The target is Ferrous iron transporter FeoA-like domain-containing protein, from Bacteroidota.

Target sequence: MSVADAKTIRLSELPTGTRAVIKEHEQTDFKLTLMEMGCIPGEPVWIEMIAPMGDPMAIQIAGYYLSIRKQDAESIWVEVTPNYPNP

Starting antibody Fv, numbered sequentially along each of its heavy and light chains: VH: QVQLLESGGKLVKPGGSLRLSCAASGFTFSDYSMIWIRQAPGKGLEWISYIYPIGDDKIYADSLMGRFTISRDNAKNSLYLQMNSLRTEDTAVYYCARREIVVTLEDGEPEATPHWGQGTLVTVSS VL: DIVMTQSPLSLPVTPGEPASISCRSSQSVLHGSRINLLEWYLQKPGQSPQLLIYLASNRFSGVPDRFSGSGSGTDFTLKISRVEAEDAGVYYCMQQRNYRLTFGGGTKVEIK

Computed backbone of the complex, before any changes:
């Protein structure tokens, strides 16, 4: 019996270009806004670019970039999707 | 200033091949996704292909049937379109473009950074 | 693929009068509850397309405020409150839901 453990990490820990799927949000002031912008469980996501100072981050979601601060990305849990190429 | 300059369009015979180039300047090319779009004479716009900043991930319109290949050389700030098995229906002006939409979470402010080249004409005729 | 249907195909307009262009998508282009991945372009004769409106309702920098976009989901409208001669050309809507771009067939605006 094989066990395929999907790695669940914070979005802020996701390496640039690594594909993931949103799992859940911690309760924060931005949770509702994130859901309204389509950061919902099951949605594919990845980090396209991080600004030179390490903040903000541009995440690719549904064909547009959402610019978020690293601390906001810490509140988002993602599951790494091993069937996609990693940079 | 952001510039995109397409080149390589010319007259070719059906079944032939042609490589288009797009030279980019005025921005950090390696940070942006790039697209090819074409417009046949007297017709509307048709998307061809999309390439991500890391050139391993590419998307093509289904209508191309595997005949076209998008690529990029980030060291040369250049985008390419290799076109094979050309047909008369491929006659068009070919545009390269940068198009990014960014929404900032904390204030919800959107930005767009579009830029289209001037296009290069490909004519496929006997 | 998402099919974009524009109407009318041709729109003659007297200078100074309003114009309205409709775009309908075969599937929703709304992402989440507030992000409509819908753009409007103008292509003047002999030129490459230029962006007017993005995210359904945001005017691109430098676009006059007589242009406005509205709608959500599947039905979208571009309005020109008072058409000027330089507004002549072909207008396209375009969607980018799920990274695959499709354009409407175009609406030719002619100044009478």

Every structure and outcome here is a model's prediction, not a laboratory measurement.

## Round 1

Problem: How do heavy Asp57 to Gln and heavy Glu100 to Ile affect binding?

Solution: Unfavourably: predicted binding suffers. Gln57 gives up the salt bridge to target Arg19, while Ile100 still rests against target Tyr65. Heavy Leu105 also loses contacts, so the missing bridge may be only part of the cost.

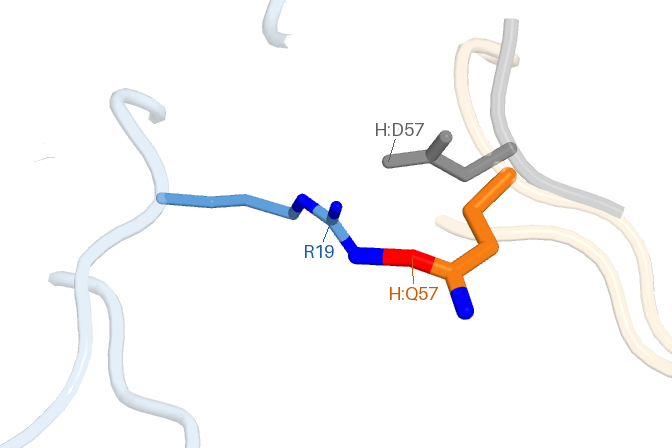
Heavy Asp57 to Gln beside target Arg19, with the old binder laid onto the new pose (old side chain gray, new orange, target blue). Only one of the repeated predictions is pictured each time, with dashes for its possible hydrogen bonds; a bond that most other predictions lack is treated as absent in the text.

## Round 2

Problem: Do heavy Leu105 to His and light His31 to Glu tighten or loosen the modelled complex?

Solution: They loosen it greatly, leaving no reliable pose. Leu105 had nestled among target Phe30, Leu34, Met37 and Ile68, a greasy patch that probably disfavours polar histidine. Glu31 might also repel target Glu43.

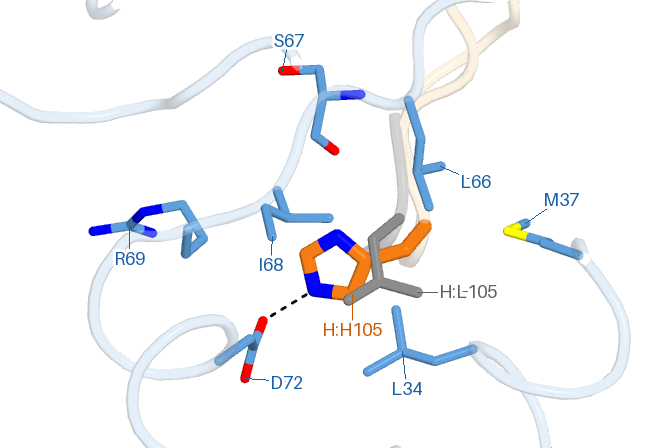
Heavy Leu105 to His among target Leu34, Met37 and Ile68.

## Round 3

Problem: What are heavy Tyr52 to Asn and light Gly32 to Arg likely to do to binding?

Solution: Likely diminish it sharply. The model cannot place this antibody confidently. Asn52 lacks the ring that lay against target Trp46, and arginine may not fit where Gly32 skimmed target Met35, Glu36 and Gly38.

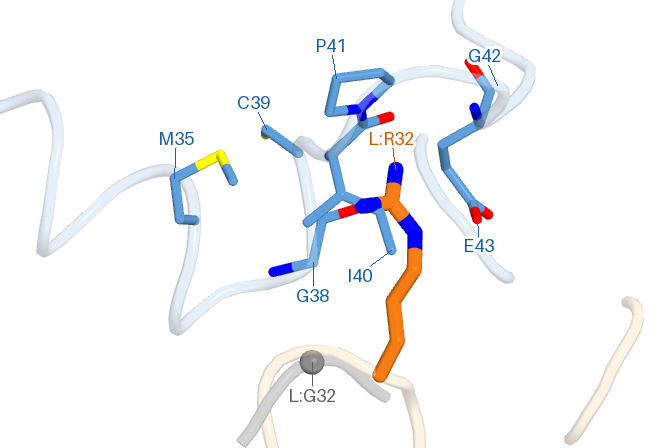
Light Gly32 to Arg, laid onto the earlier pose, near target Met35, Gly38 and Ile40.

## Round 4

Problem: What do light His31 to Leu and light Tyr99 to Phe do to affinity?

Solution: They raise predicted affinity, and both carry forward. Each gives up a hydrogen bond to the target backbone, but Leu31 now reaches target Ile61, and Phe99 reaches target Pro44 and Pro87. Nonpolar packing seems to suit this surface, although a new salt bridge from light Arg97 to target Glu43 may also help.

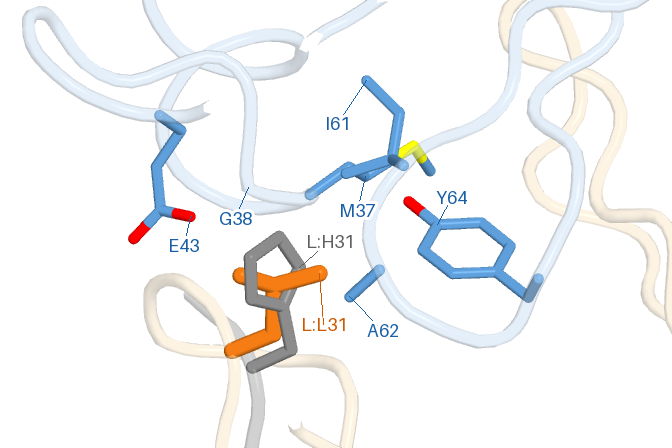
Light His31 to Leu beside target Gly38, Ile61 and Tyr64.

## Round 5

Problem: What is the effect of heavy Leu105 to Asp and light Leu31 to Met?

Solution: Very unfavourable: predicted binding falls far below the best design so far, with no dependable pose. Putting a charge in Leu105's hydrophobic site is a plausible cause, though Met31 could contribute.

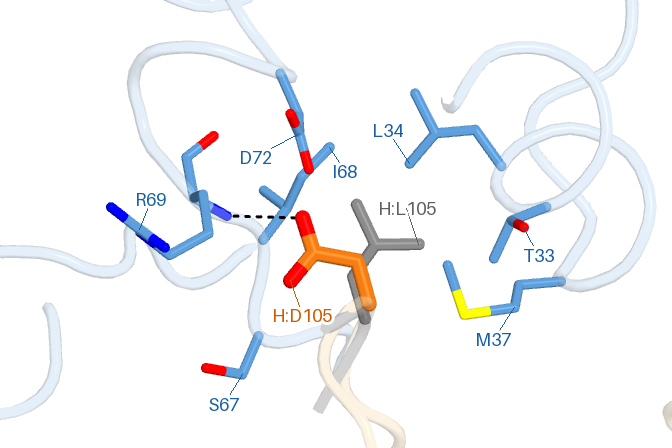
Heavy Leu105 to Asp near target Leu34, Ile68 and Asp72.

## Round 6

Problem: In the model, do heavy Ile59 to Ala and heavy Val103 to Ala tighten or loosen the complex?

Solution: The modelled complex loosens greatly. Ala103 keeps its backbone hydrogen bonds but no longer reaches target Met37 or Leu66, suggesting that valine's bulk matters. Ala59 picks up target Pro87, while heavy Leu105 and Glu106 lose target Phe30.

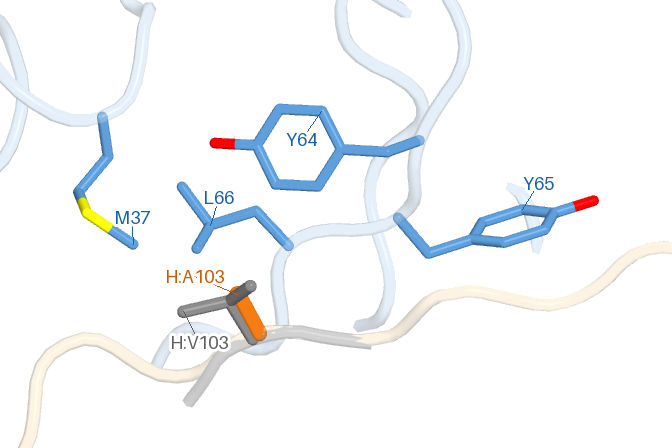
Heavy Val103 to Ala beside target Met37, Tyr64 and Leu66.

## Round 7

Problem: What will light Gly32 to Gln and light Phe99 to Asn probably do to binding?

Solution: Probably weaken it severely. No trustworthy pose emerges. Small, polar asparagine may poorly replace a ring set against target Pro44 and Trp46, and glutamine may crowd glycine's spot.

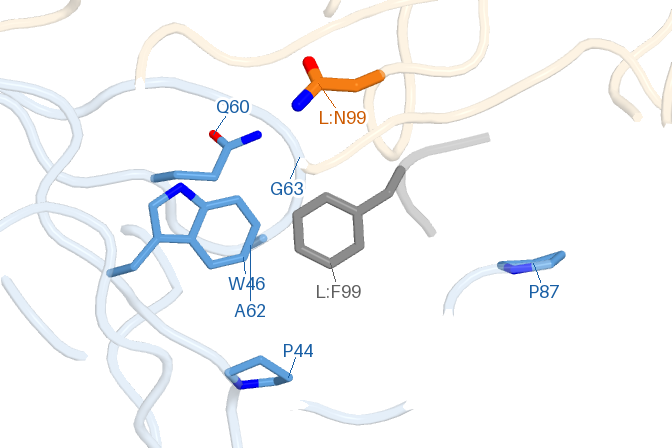
Light Phe99 to Asn near target Pro44, Trp46 and Pro87.

## Round 8

Problem: What happens to affinity with heavy Asp31 to Leu and heavy Val102 to Trp?

Solution: Predicted affinity drops. Heavy position 31 only grazes target Met49 either way. Trp102 keeps target Tyr65 and adds Met49 and Ala58, while heavy Glu106 loses target Phe30. These contacts do not clearly explain the decline.

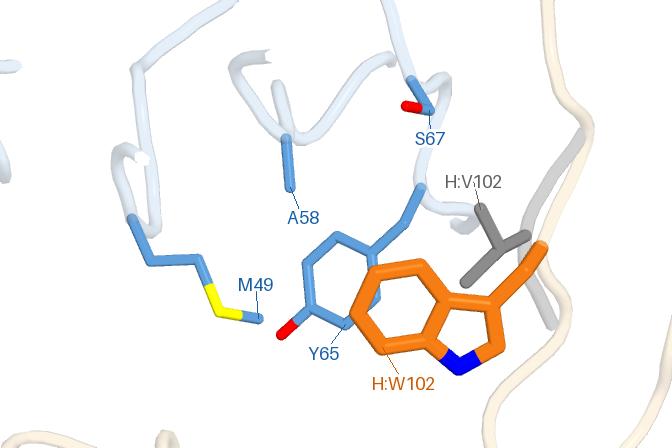
Heavy Val102 to Trp beside target Met49, Ala58 and Tyr65.

## Round 9

Problem: How do heavy Tyr52 to Ile and light Leu37 to Phe affect binding?

Solution: Predicted binding suffers badly, and the pose becomes uncertain. Ile52 removes an aromatic partner for target Trp46, while phenylalanine may be too bulky where Leu37 met target Gly63 and Tyr64.

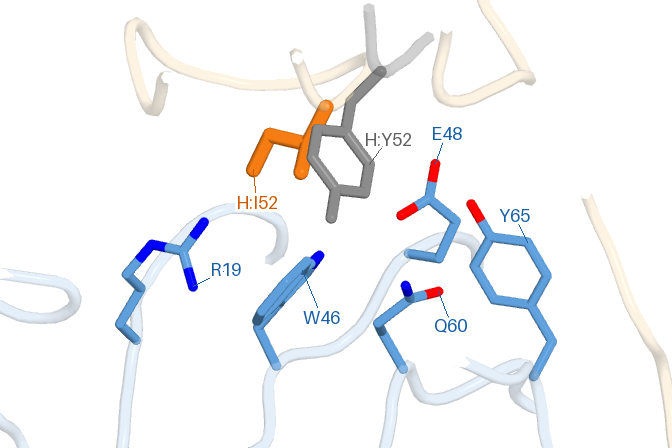
Heavy Tyr52 to Ile near target Trp46 and Gln60.

## Round 10

Problem: Do heavy Ile101 to Leu and light Gly32 to Tyr tighten or loosen the modelled complex?

Solution: They loosen it drastically, with no convincing pose. Ile101's branching may suit its place against target Tyr64. This is also the third steep loss involving a larger residue at light position 32, though never as a lone replacement.

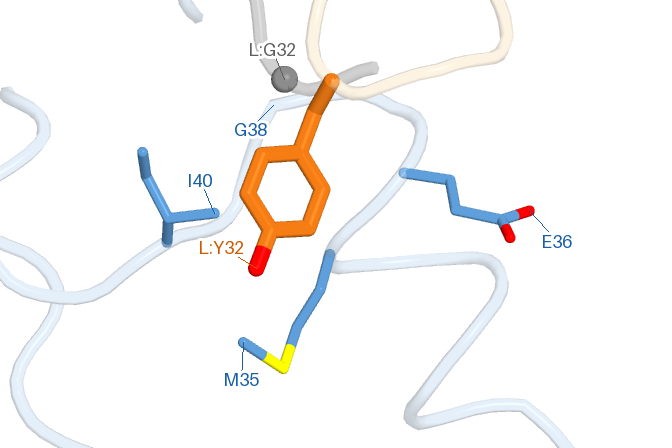
Light Gly32 to Tyr beside target Met35, Glu36 and Gly38.

## Round 11

Problem: What are heavy Ser33 to Lys and light Gln96 to Ser likely to do to binding?

Solution: Likely enhance it, and both join the best design so far. Ser96 trades packing against target Gly63 for a backbone-to-backbone hydrogen bond, perhaps because a smaller side chain lets the loop approach. Lys33 loses serine's hydrogen bond to target Tyr65, while light Arg100 gains one to target Pro87's backbone. Neither replacement can take sole credit.

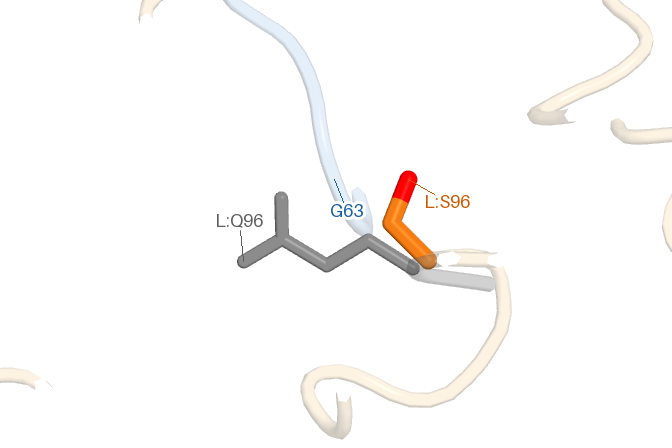
Light Gln96 to Ser beside target Gly63.

## Round 12

Problem: What do heavy Glu106 to Asn and light Arg34 to His do to affinity?

Solution: They greatly reduce predicted affinity. His34 loses the salt bridge to target Glu36, and Asn106 loses packing against target Phe30 and Arg69. These losses apparently outweigh removing a negative charge near target Asp72.

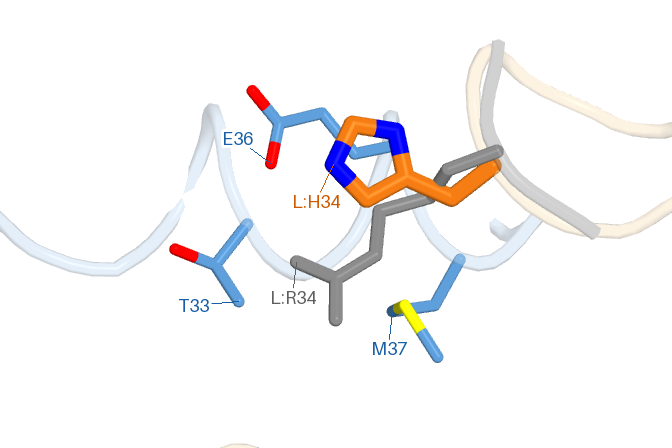
Light Arg34 to His beside target Glu36 and Met37.

## Round 13

Problem: What is the effect of heavy Tyr52 to Phe and heavy Lys58 to Ile?

Solution: Neutral: predicted binding is about the same, and neither is kept. Phe52 retains contact with target Trp46 and Gln60, suggesting the hydroxyl is dispensable. Position 58 loses its backbone hydrogen bond to target Asn86 at little apparent cost.

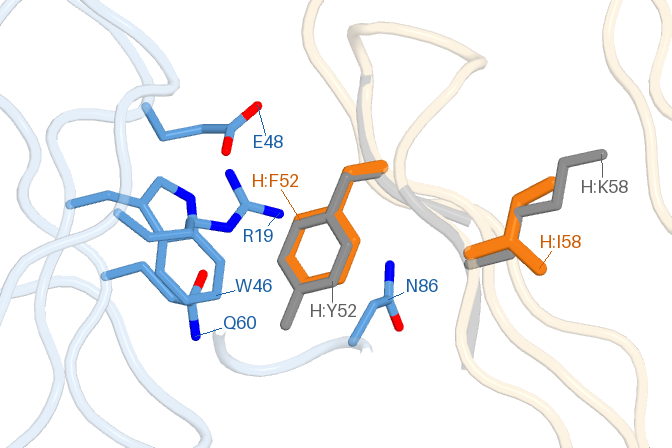
Heavy Tyr52 to Phe and Lys58 to Ile with target Trp46, Gln60 and Asn86.

## Round 14

Problem: Is the modelled complex tighter or looser with heavy Ile54 to Met and light Leu37 to Phe?

Solution: Much looser. Position 54 remains peripheral, but Phe37 loses target Gly63. Light Ser96's bond to that glycine and light Arg34's salt bridge also disappear, hinting that the larger ring unsettles the light chain's fit.

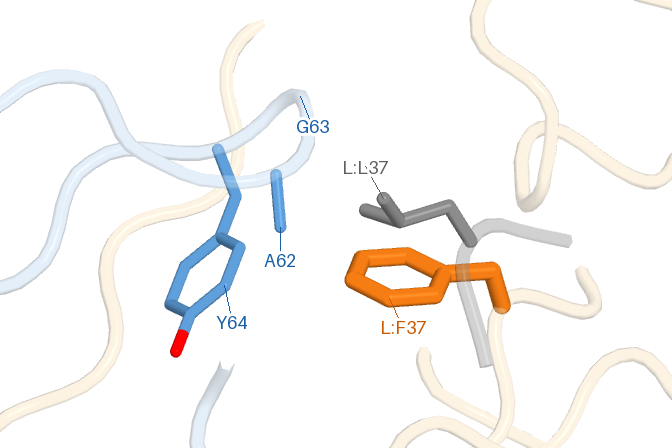
Light Leu37 to Phe beside target Ala62, Gly63 and Tyr64.

## Round 15

Problem: What will heavy Asp57 to Asn and heavy Glu100 to Asp likely do to binding?

Solution: Likely next to nothing, so neither carries forward. Asn57 swaps the salt bridge with target Arg19 for a hydrogen bond, which may suffice, and Asp100 still touches target Tyr65.

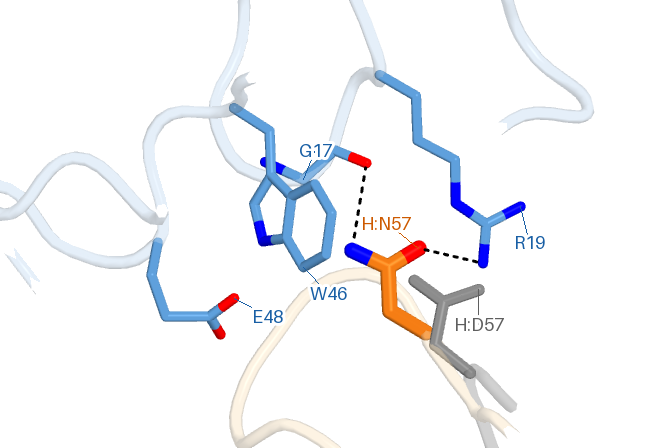
Heavy Asp57 to Asn near target Arg19 and Trp46.

## Round 16

Problem: What happens to affinity with heavy Asp57 to Ser and light Arg97 to Gln?

Solution: Predicted affinity falls. Ser57 exchanges its salt bridge to target Arg19 for a hydrogen bond, and Gln97 loses the bridge to target Glu43. Since Asn57's similar exchange was tolerated, position 97 is the likelier cause.

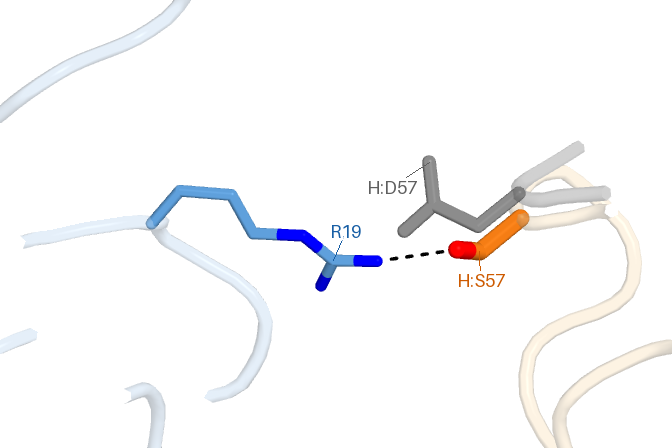
Heavy Asp57 to Ser beside target Arg19.

## Round 17

Problem: How do heavy Arg99 to Ala and heavy Ile101 to Met affect binding?

Solution: Very unfavourably, the model predicts. Ala99 loses the hydrogen bond to target Gly63's backbone. Met101 keeps its backbone bond to target Tyr65 but leaves Tyr64, so both replacements may weaken the loop's hold.

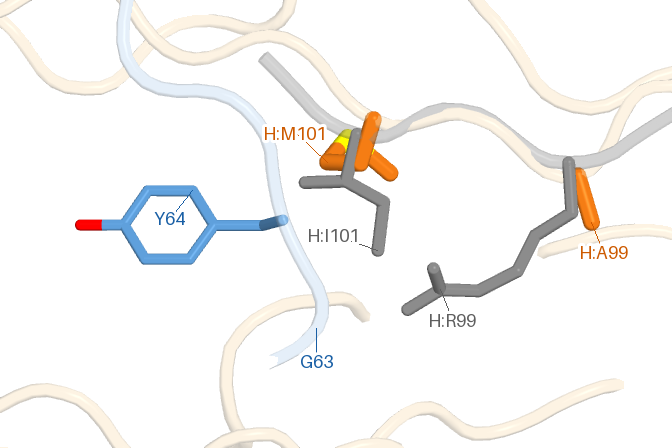
Heavy Arg99 to Ala and Ile101 to Met beside target Gly63 and Tyr64.

## What the predictions favour

The overall best design carries light Leu31, Ser96 and Phe99 plus heavy Lys33. It is predicted to bind far better than the start, with a confidently modelled interface.

Final sequence: VH: QVQLLESGGKLVKPGGSLRLSCAASGFTFSDYKMIWIRQAPGKGLEWISYIYPIGDDKIYADSLMGRFTISRDNAKNSLYLQMNSLRTEDTAVYYCARREIVVTLEDGEPEATPHWGQGTLVTVSS VL: DIVMTQSPLSLPVTPGEPASISCRSSQSVLLGSRINLLEWYLQKPGQSPQLLIYLASNRFSGVPDRFSGSGSGTDFTLKISRVEAEDAGVYYCMQSRNFRLTFGGGTKVEIK

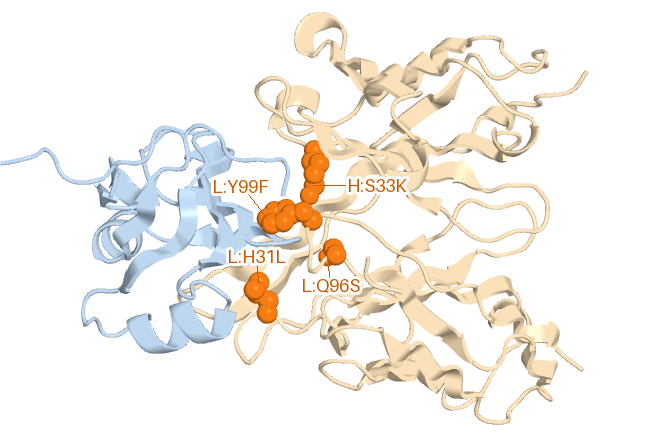
The final complex, with the target pale blue, the antibody pale orange and the replaced side chains as orange spheres.

Replacements came in pairs, so individual preferences are inferences. The predictions favour a third heavy-chain binding loop that pairs its backbone with target Tyr65 and Ser67 and presents branched hydrophobic side chains: Ile101, Val103 and Leu105.

Around it, they favour leucines at light 31 and 37 against target Tyr64, aromatic rings at heavy 52 and light 99 against target Trp46, and small residues at light 32 and 96. Light Arg34 and Arg97 complement target Glu36 and Glu43, while heavy 57 seems to accept Asp or Asn opposite target Arg19.

The predictions argue against polar or charged residues at heavy 105, trimming heavy Arg99, Val103 or Glu106, enlarging light Gly32 or Leu37, and giving up the light chain's salt bridges.